Researcher: The target is an alpha-ketoglutarate-dependent dioxygenase AlkB-like domain-containing protein.

Target sequence: MAHPSDRDASVERIDAECFLLRQALSLEEQANLCEYIHSRDKTPANQPRAMMPAPKTLLLGDDDHPNIQYGPGDASLVNDMVDRSAAVLKSEGLSVMGGFDMCGYTALSMATIRYEAPTGRFPPHVDHCQDSLVCLASLGRTANFMVKGSSNEVSRFKLYSGDVLVFNASSAANVLHGVESIDESASETGEALAGKFPTLQGHRYGVQCRMYFS

Starting binder: GLSLKQKVLIQDDIMKIQYALAPIIYNHEDGKIDKATFDKQVQEVKDKFPGFNIKVIDSGEPKPPFIIDPKSKL

Here is the predicted structure of the unmutated complex.
Amino acid sequence: MAHPSDRDASVERIDAECFLLRQALSLEEQANLCEYIHSRDKTPANQPRAMMPAPKTLLLGDDDHPNIQYGPGDASLVNDMVDRSAAVLKSEGLSVMGGFDMCGYTALSMATIRYEAPTGRFPPHVDHCQDSLVCLASLGRTANFMVKGSSNEVSRFKLYSGDVLVFNASSAANVLHGVESIDESASETGEALAGKFPTLQGHRYGVQCRMYFS
Amino acid sequence: GLSLKQKVLIQDDIMKIQYALAPIIYNHEDGKIDKATFDKQVQEVKDKFPGFNIKVIDSGEPKPPFIIDPKSKL
């Protein structure tokens, strides 16, 4: 019998250094991330709406950054998302991506960006994070995403709630990516999530976790 | 080479720079600020992050509106 995860998830290659993992997160996993985000996000939406009014939590885990904290279970959520993404890639024969062994990472940080529909956007950019992969989960409203990688062709695609985009974040890989707009609609899963979390009736969270390699 | 902590700190600064530049770029593209105001606001970001080479690119579509590189390894 097929593994339950194999029946639910699929992998689309956007670029040699960028893969889209459709439905990588279950509704329960998405809900757990939303509960975490909302438990920590006390900031009113006073940031510019056109860019990203989202709170962020960057989990660095030491005293040199006192505004960044790990709480009980925080590392578990990051590891679940990253480990799930790595497992999906391995099942597709991608145990090495960007020269990195999918068993040799440390998942250390999570950042969340809240996008308002329909005006939310983020300019095309490269992360410039050496020796890392990003796992970017999409929660809520559907995002209109762009990637320009090594082919020099622009790929435009929808990110639905529960999708994870995995890409090489280094300068050398030069994976240009951005959010062009947020749909007011969502997938069936995104609507189910919005039924649990009313904020997602008008927003999308982009939740990025970084896999650091030595 | 850089330690993991150093890589995370550099990435945190890069993200802060990108978040600061994004609204400036969009406000200029949307016509809410003129070129002189745009240049001033971009320079203010560059001044806050002197350890980085920051270039803002007025390019075609789709475009990388900025490039951010550390001047040196930390």

Modeller: Every structure and binding outcome here is a computational prediction, and none comes from an assay.

Researcher: The binder's helical Tyr19 rests against target Ile113 and Phe122, and its Asp30 forms a salt bridge with target Arg121. In what direction, if any, would Tyr19His/Asp30Leu move binding?

Modeller: Downward, in the prediction, so the starting binder remains the parent. His19 keeps both neighbours, but Leu30 has no lasting contact, and binder Gln18 loses its hydrogen bond to the backbone of target Val126. The missing charge pair may contribute.

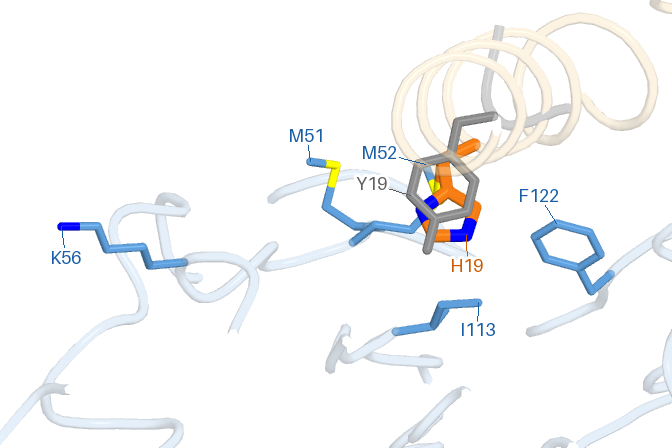
Tyr19His near target Ile113 and Phe122, with the old side chain gray, the new one orange and target residues blue. Here and below, any dashes link polar atoms that lie close in one sampled model; the text counts only contacts that most of the models share.

Researcher: Binder Leu4, early in the helix, meets target Leu108 and Tyr212, while binder loop residue Lys63 grazes target Pro124 and Leu176. Characterise the outcome of Leu4Met/Asp30Arg/Lys63Gln.

Modeller: Greatly impaired predicted binding. Met4 meets target Thr106 and Tyr212, Gln63 skims target Pro124, and Arg30 finds no stable partner. Placing a positive charge near target Arg121 plausibly turns attraction into repulsion.

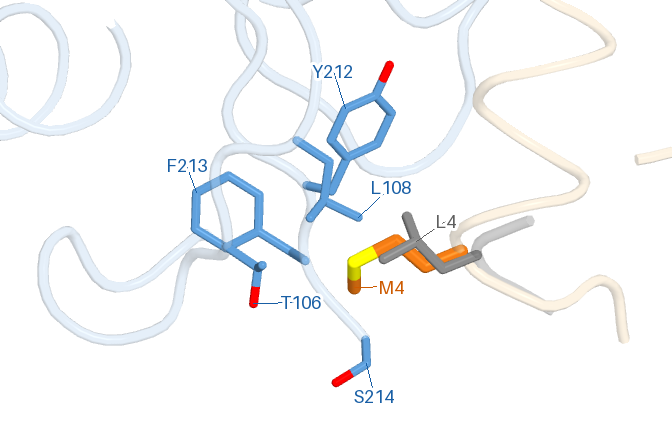
Leu4Met beside target Thr106, Leu108 and Tyr212.

Researcher: The binder's helical Gln11 contacts target Cys129 and Arg210, and its strand residue Ile68 brushes target His128. If we make Gln11Leu/Tyr19Phe/Ile68Asp, do we lose affinity?

Modeller: Yes, predicted affinity falls sharply. Phe19 keeps the tyrosine's contacts, Leu11 retains only target Arg210, and Asp68 has no steady partner. Binder Phe66 also leaves target Pro123 and His125. Lost polarity at position 11 or a disturbed strand could be responsible.

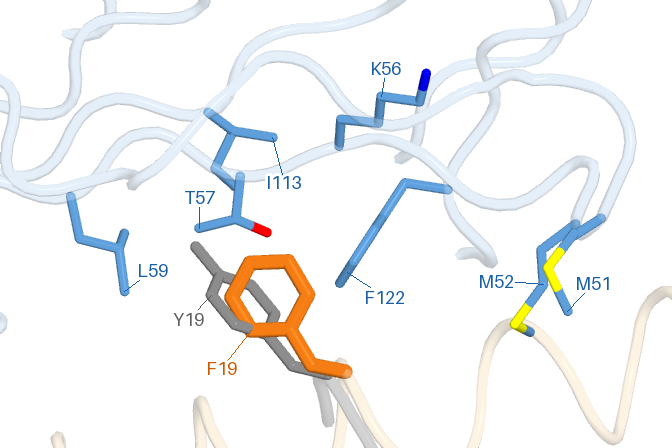
Tyr19Phe near target Met51, Ile113 and Phe122.

Researcher: Binder Gln11 still lies against target Cys129 and Arg210, while Lys71, on the binder's strand, has no regular contact. How does Gln11Ser/Lys71Ile change affinity?

Modeller: It is predicted to raise it, and this mutant becomes the parent. Ser11 stays against target Cys129 and hydrogen-bonds to target Arg210 and Tyr212. Binder Lys7 gains packing with target Gln130 and Asp131, while Ile71 remains unengaged. A small hydroxyl group may suit this polar spot, though neither mutation is tested alone.

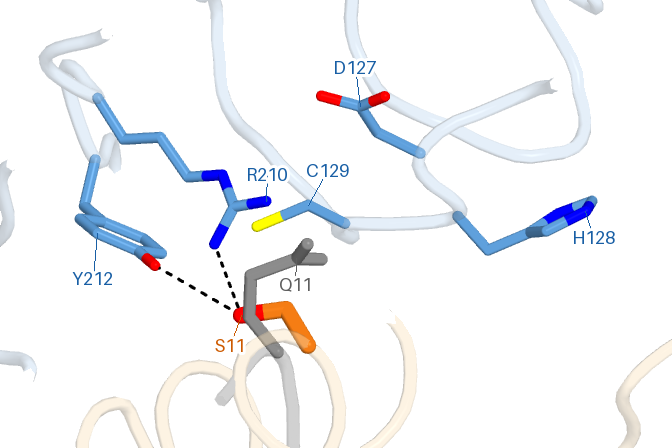
Gln11Ser among target Cys129, Arg210 and Tyr212.

Researcher: In this parent's helix, Lys7 forms a salt bridge with target Asp131, and Gln18 touches target His125 and hydrogen-bonds to the target's Val126 backbone. Which way, if any, would Lys7Gly/Gln18Leu move binding?

Modeller: Downward, as modelled. Gly7 loses the lysine's contacts, and Leu18 stays against target His125 without the hydrogen bond. Removing these polar links probably hurts, and glycine may also loosen the helix.

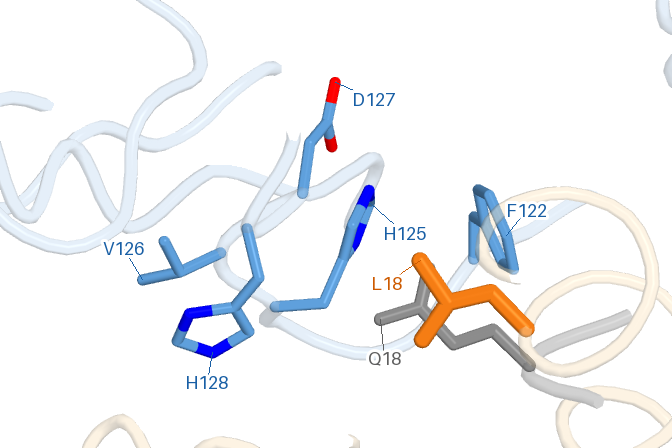
Gln18Leu beside target His125 and Val126.

Researcher: Binder Leu2, in a loop, just reaches target Gln130, and the binder's helical Asp12 pairs with target Arg210. Characterise the outcome of Leu2Pro/Asp12Pro.

Modeller: Impaired binding is predicted. Pro2 keeps the glancing contact, but Pro12 loses the salt bridge and the binder repositions. Proline lacks the backbone hydrogen that holds a helix together, so distortion is a plausible cause.

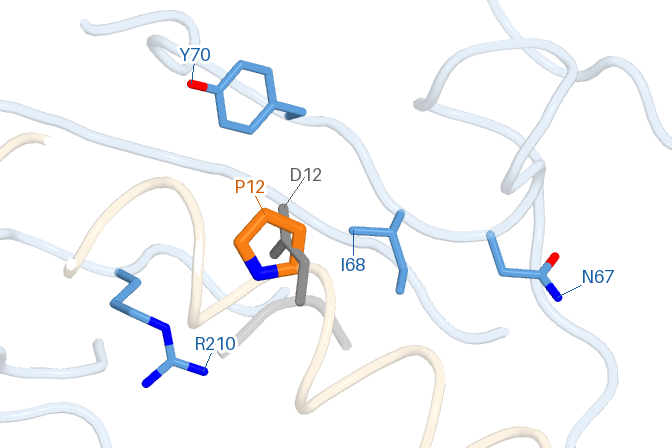
Asp12Pro near target Tyr70 and Arg210.

Researcher: Binder Ala22 sits against target Phe122 and Pro123, on the helix between Tyr19 and Asp30. If we make Tyr19Ala/Ala22Leu/Asp30Pro, do we lose affinity?

Modeller: Yes, computed affinity drops a long way. Ala19 exchanges target Ile113 and Phe122 for Pro53, Leu22 keeps the alanine's neighbours, and Pro30 loses target Arg121. The lost bridge, a helical proline and extra bulk at position 22 could each contribute.

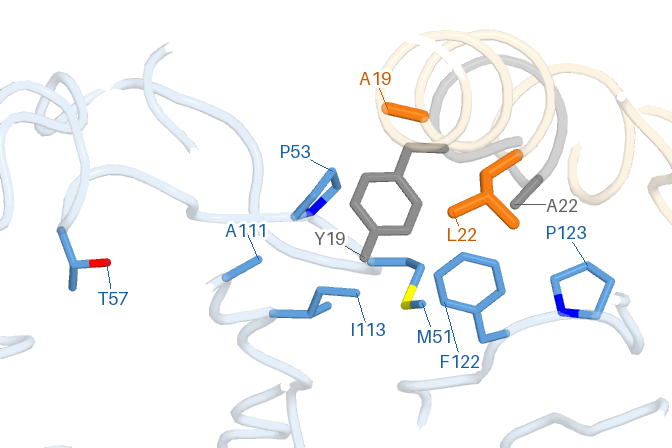
Tyr19Ala/Ala22Leu near target Pro53, Ile113, Phe122 and Pro123.

Researcher: Along the binder helix, Val8 touches target Tyr212 and Lys16 has no steady partner. Binder Tyr26 lies across target Arg121, Phe122 and Pro123, hydrogen-bonding to the Phe122 backbone. How does Val8Asn/Lys16Thr/Tyr26Met change affinity?

Modeller: It is expected to leave it about unchanged, so the parent stays. Asn8 hydrogen-bonds to target Ser109, Arg210 and Tyr212, and Thr16 to target Lys56, while Met26 loses target Phe122. Gains may offset losses, or the new bonds may merely replace bonds to water.

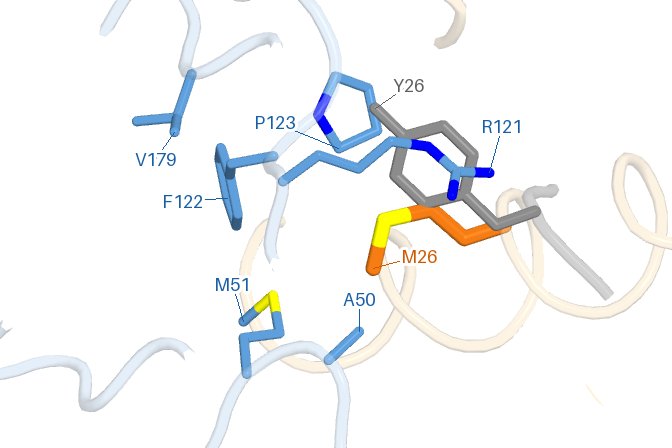
Tyr26Met beside target Arg121, Phe122 and Pro123.

Researcher: Binder Leu2 still grazes target Gln130, and binder Asp30 pairs with target Arg121. Characterise the outcome of Leu2Phe/Asp30Asn.

Modeller: Weaker modelled binding. Phe2 makes no lasting contact, and Asn30 only brushes target Arg121. Asparagine resembles aspartate in shape but is neutral, which suggests the charge matters, although Phe2 could share the blame.

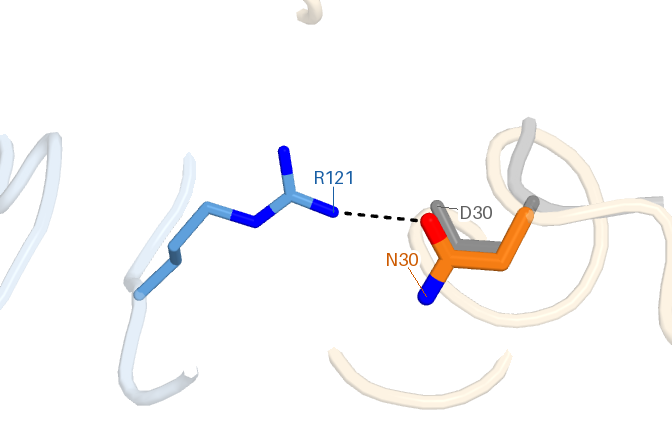
Asp30Asn beside target Arg121.

Researcher: Binder loop residue Pro65 touches target Pro123, and binder Tyr19 and Tyr26 both meet target Phe122. In what direction, if any, would Tyr19Met/Tyr26Asp/Pro65Ile move binding?

Modeller: No clear direction; predicted binding stays put, as does the parent. Met19 meets target Arg49, Met51 and Phe122, Asp26 forms salt bridges with target Arg49 and Arg121, and Ile65 moves to target Leu176. The new charge pairs may compensate for the lost rings.

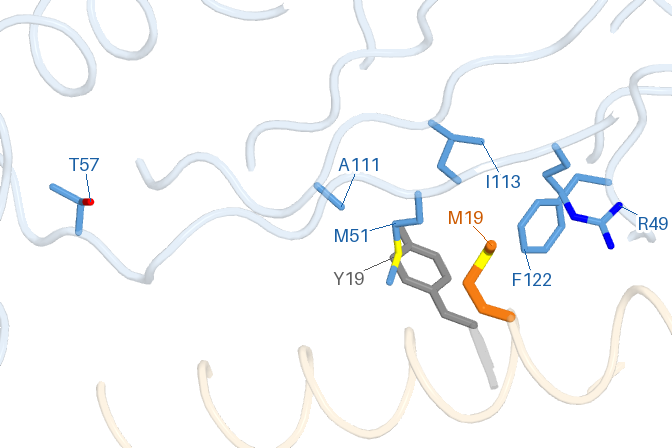
Tyr19Met among target Arg49, Met51 and Phe122.

Researcher: Binder Lys7 pairs with target Asp131, while binder Tyr26 and Asp30 both engage target Arg121. Does Lys7Glu/Tyr26Thr/Asp30Met cost us affinity?

Modeller: Yes, predicted affinity falls steeply. The binder cannot be placed reliably, so its new contacts are unknown. Removing two salt bridges and a ring together, while putting an acid near target Asp131, is a plausible explanation.

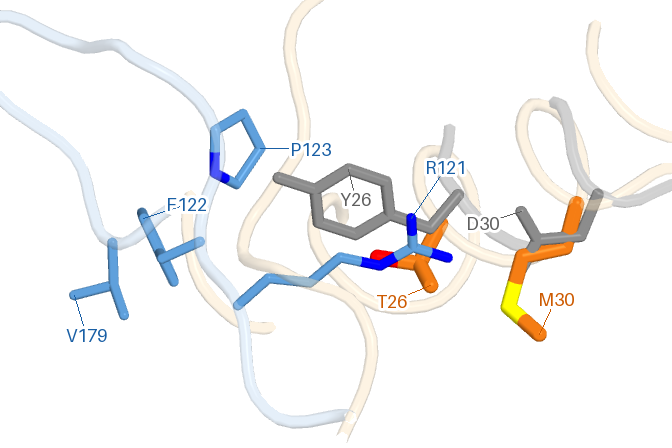
Tyr26Thr/Asp30Met laid onto the parent's pose, near target Arg121, Phe122 and Pro123.

Researcher: Binder Leu4 and Val8 both lean on target Tyr212, with Leu4 also reaching target Leu108. How does Leu4Ala/Val8Ile change affinity?

Modeller: Hardly at all in the prediction, so neither mutation is kept. Ala4 only skims target Thr106, while Ile8 holds target Tyr212. Either the leucine is dispensable or the larger isoleucine helps make up for it.

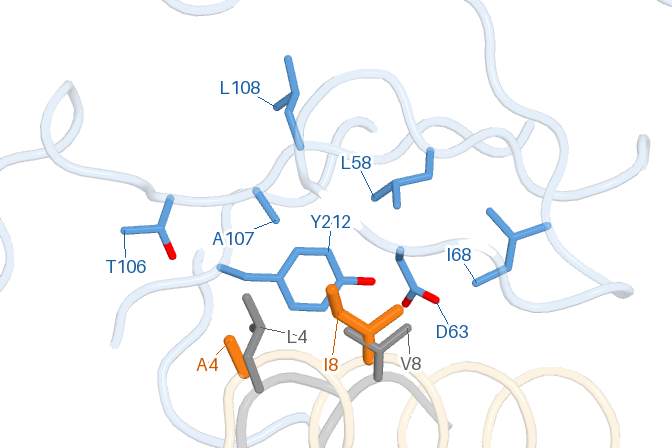
Leu4Ala/Val8Ile near target Thr106, Leu108 and Tyr212.

Researcher: Binder Ser11 hydrogen-bonds to target Arg210 and Tyr212, and binder Asp12 pairs with that same arginine. Which way, if any, would Ser11Gln/Asp12Glu move binding?

Modeller: Neither way appreciably, as computed, and the parent stands. Gln11 contacts target Cys129 and Arg210 without those hydrogen bonds, and Glu12 turns to target Lys56. The contacts don't explain this tolerance, which cautions against crediting serine alone for the earlier gain.

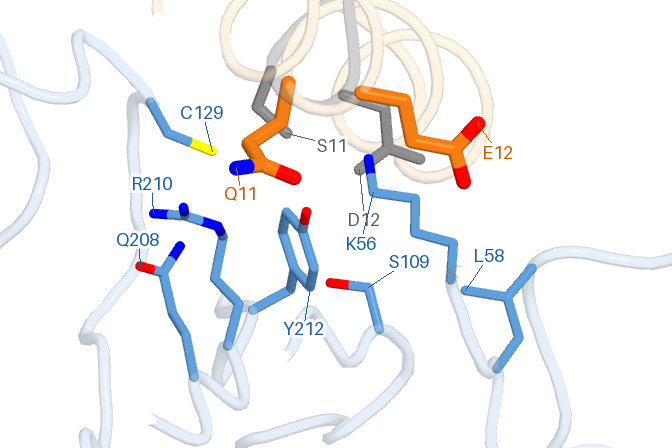
Ser11Gln/Asp12Glu among target Lys56, Cys129, Arg210 and Tyr212.

Researcher: The parent keeps Asp12 against target Arg210, and Tyr19 against target Ile113 and Phe122. Characterise the outcome of Asp12Glu/Tyr19His.

Modeller: Essentially unchanged predicted binding, with no change of parent. Glu12 gives up the bridge and grazes target Ser109, while His19 keeps both neighbours and adds target Met51. That bridge seems dispensable, and tolerance of histidine here points toward Asp30Leu as the first mutant's problem.

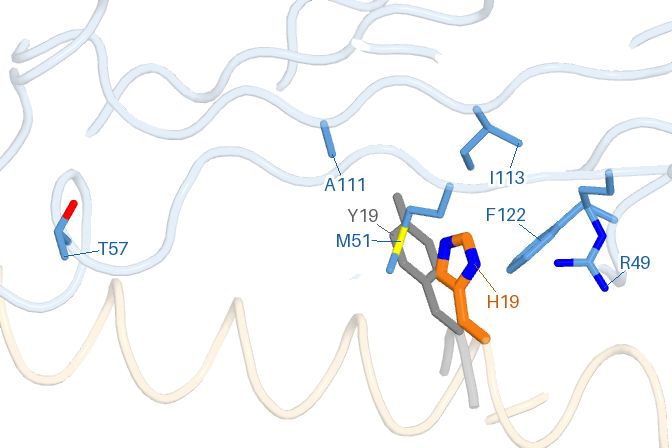
Tyr19His near target Met51, Ile113 and Phe122.

Researcher: Binder Pro70, on the strand, has no steady contact. Binder Tyr19 and Tyr26 both touch target Phe122, with Tyr26 bonding to its backbone. If we make Tyr19Asn/Tyr26Phe/Pro70Ala, do we lose affinity?

Modeller: No, predicted affinity rises greatly, and this mutant becomes the parent. Phe26 covers target Arg121, Phe122 and Pro123 without the hydrogen bond. Asn19 lightly touches target Met51, Ile113 and Phe122, and Ala70 brushes target Asp127 and His128. The binder resettles, its Lys7 gaining a hydrogen bond to the backbone of target Phe213 as its Gln18 loses the one to target Val126. Removing proline may let the strand fit better, but the three effects cannot be separated.

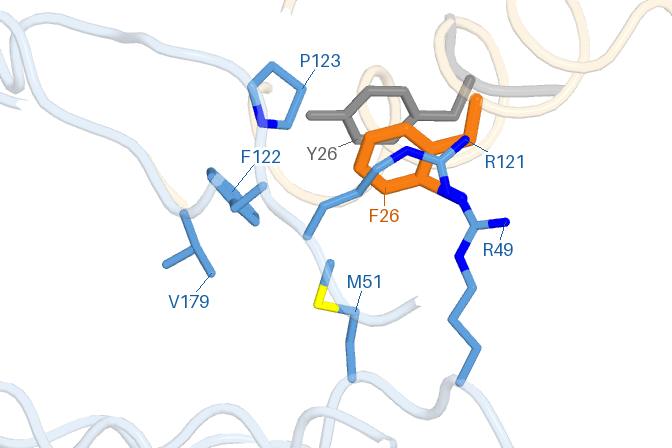
Tyr26Phe beside target Arg121, Phe122 and Pro123.

Researcher: Which design is best overall?

Modeller: That last mutant, predicted to bind far better than the start. It carries Gln11Ser/Tyr19Asn/Tyr26Phe/Pro70Ala/Lys71Ile.

Final binder: GLSLKQKVLISDDIMKIQNALAPIIFNHEDGKIDKATFDKQVQEVKDKFPGFNIKVIDSGEPKPPFIIDAISKL

Its interface is modelled with confidence, and its strand now lies along the target. Binder Ile67 meets target Pro124 and Leu176, binder Ile68 shares a backbone hydrogen bond with target Pro124, and binder Asp69 and Ile71 engage target His128.

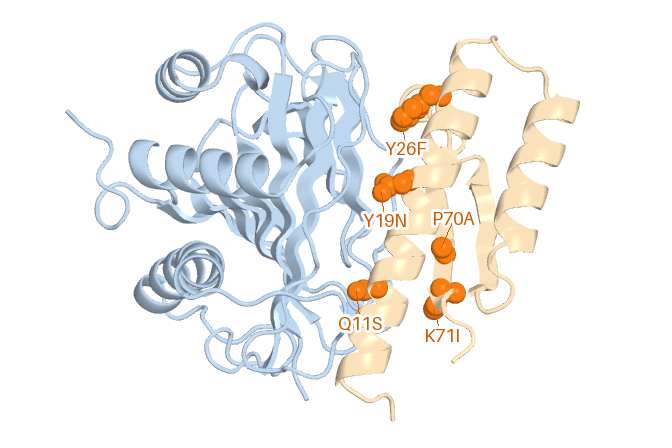
The whole final complex, with the target pale blue, the binder pale orange and side chains that differ from the start as orange spheres.

Researcher: What does this target want from a binder?

Modeller: The predictions favor a helix with complementary charges near each end: Lys7 for target Asp131, and Asp30, joined by Glu29, for target Arg121. Every mutant replacing Lys7 or Asp30 fares worse, though always alongside other mutations.

They also favor hydrophobic cover for target Phe122 and Pro123, supplied by the binder's small Ala22 and aromatic Phe26, although methionine or aspartate at 26 is tolerated in combination. A polar side chain at binder position 11 appears to suit the region around target Cys129, and isoleucines on the strand extend the packing. Binder Leu4 and Val8 cover target Tyr212 but accept some variation, and position 19 needs no ring.

The predictions argue against neutralising or reversing the charges at 7 and 30 and, more tentatively, against proline or glycine within the helix and leucine at 11, 18 or 22. Extra hydrogen bonds alone do not guarantee better predicted binding.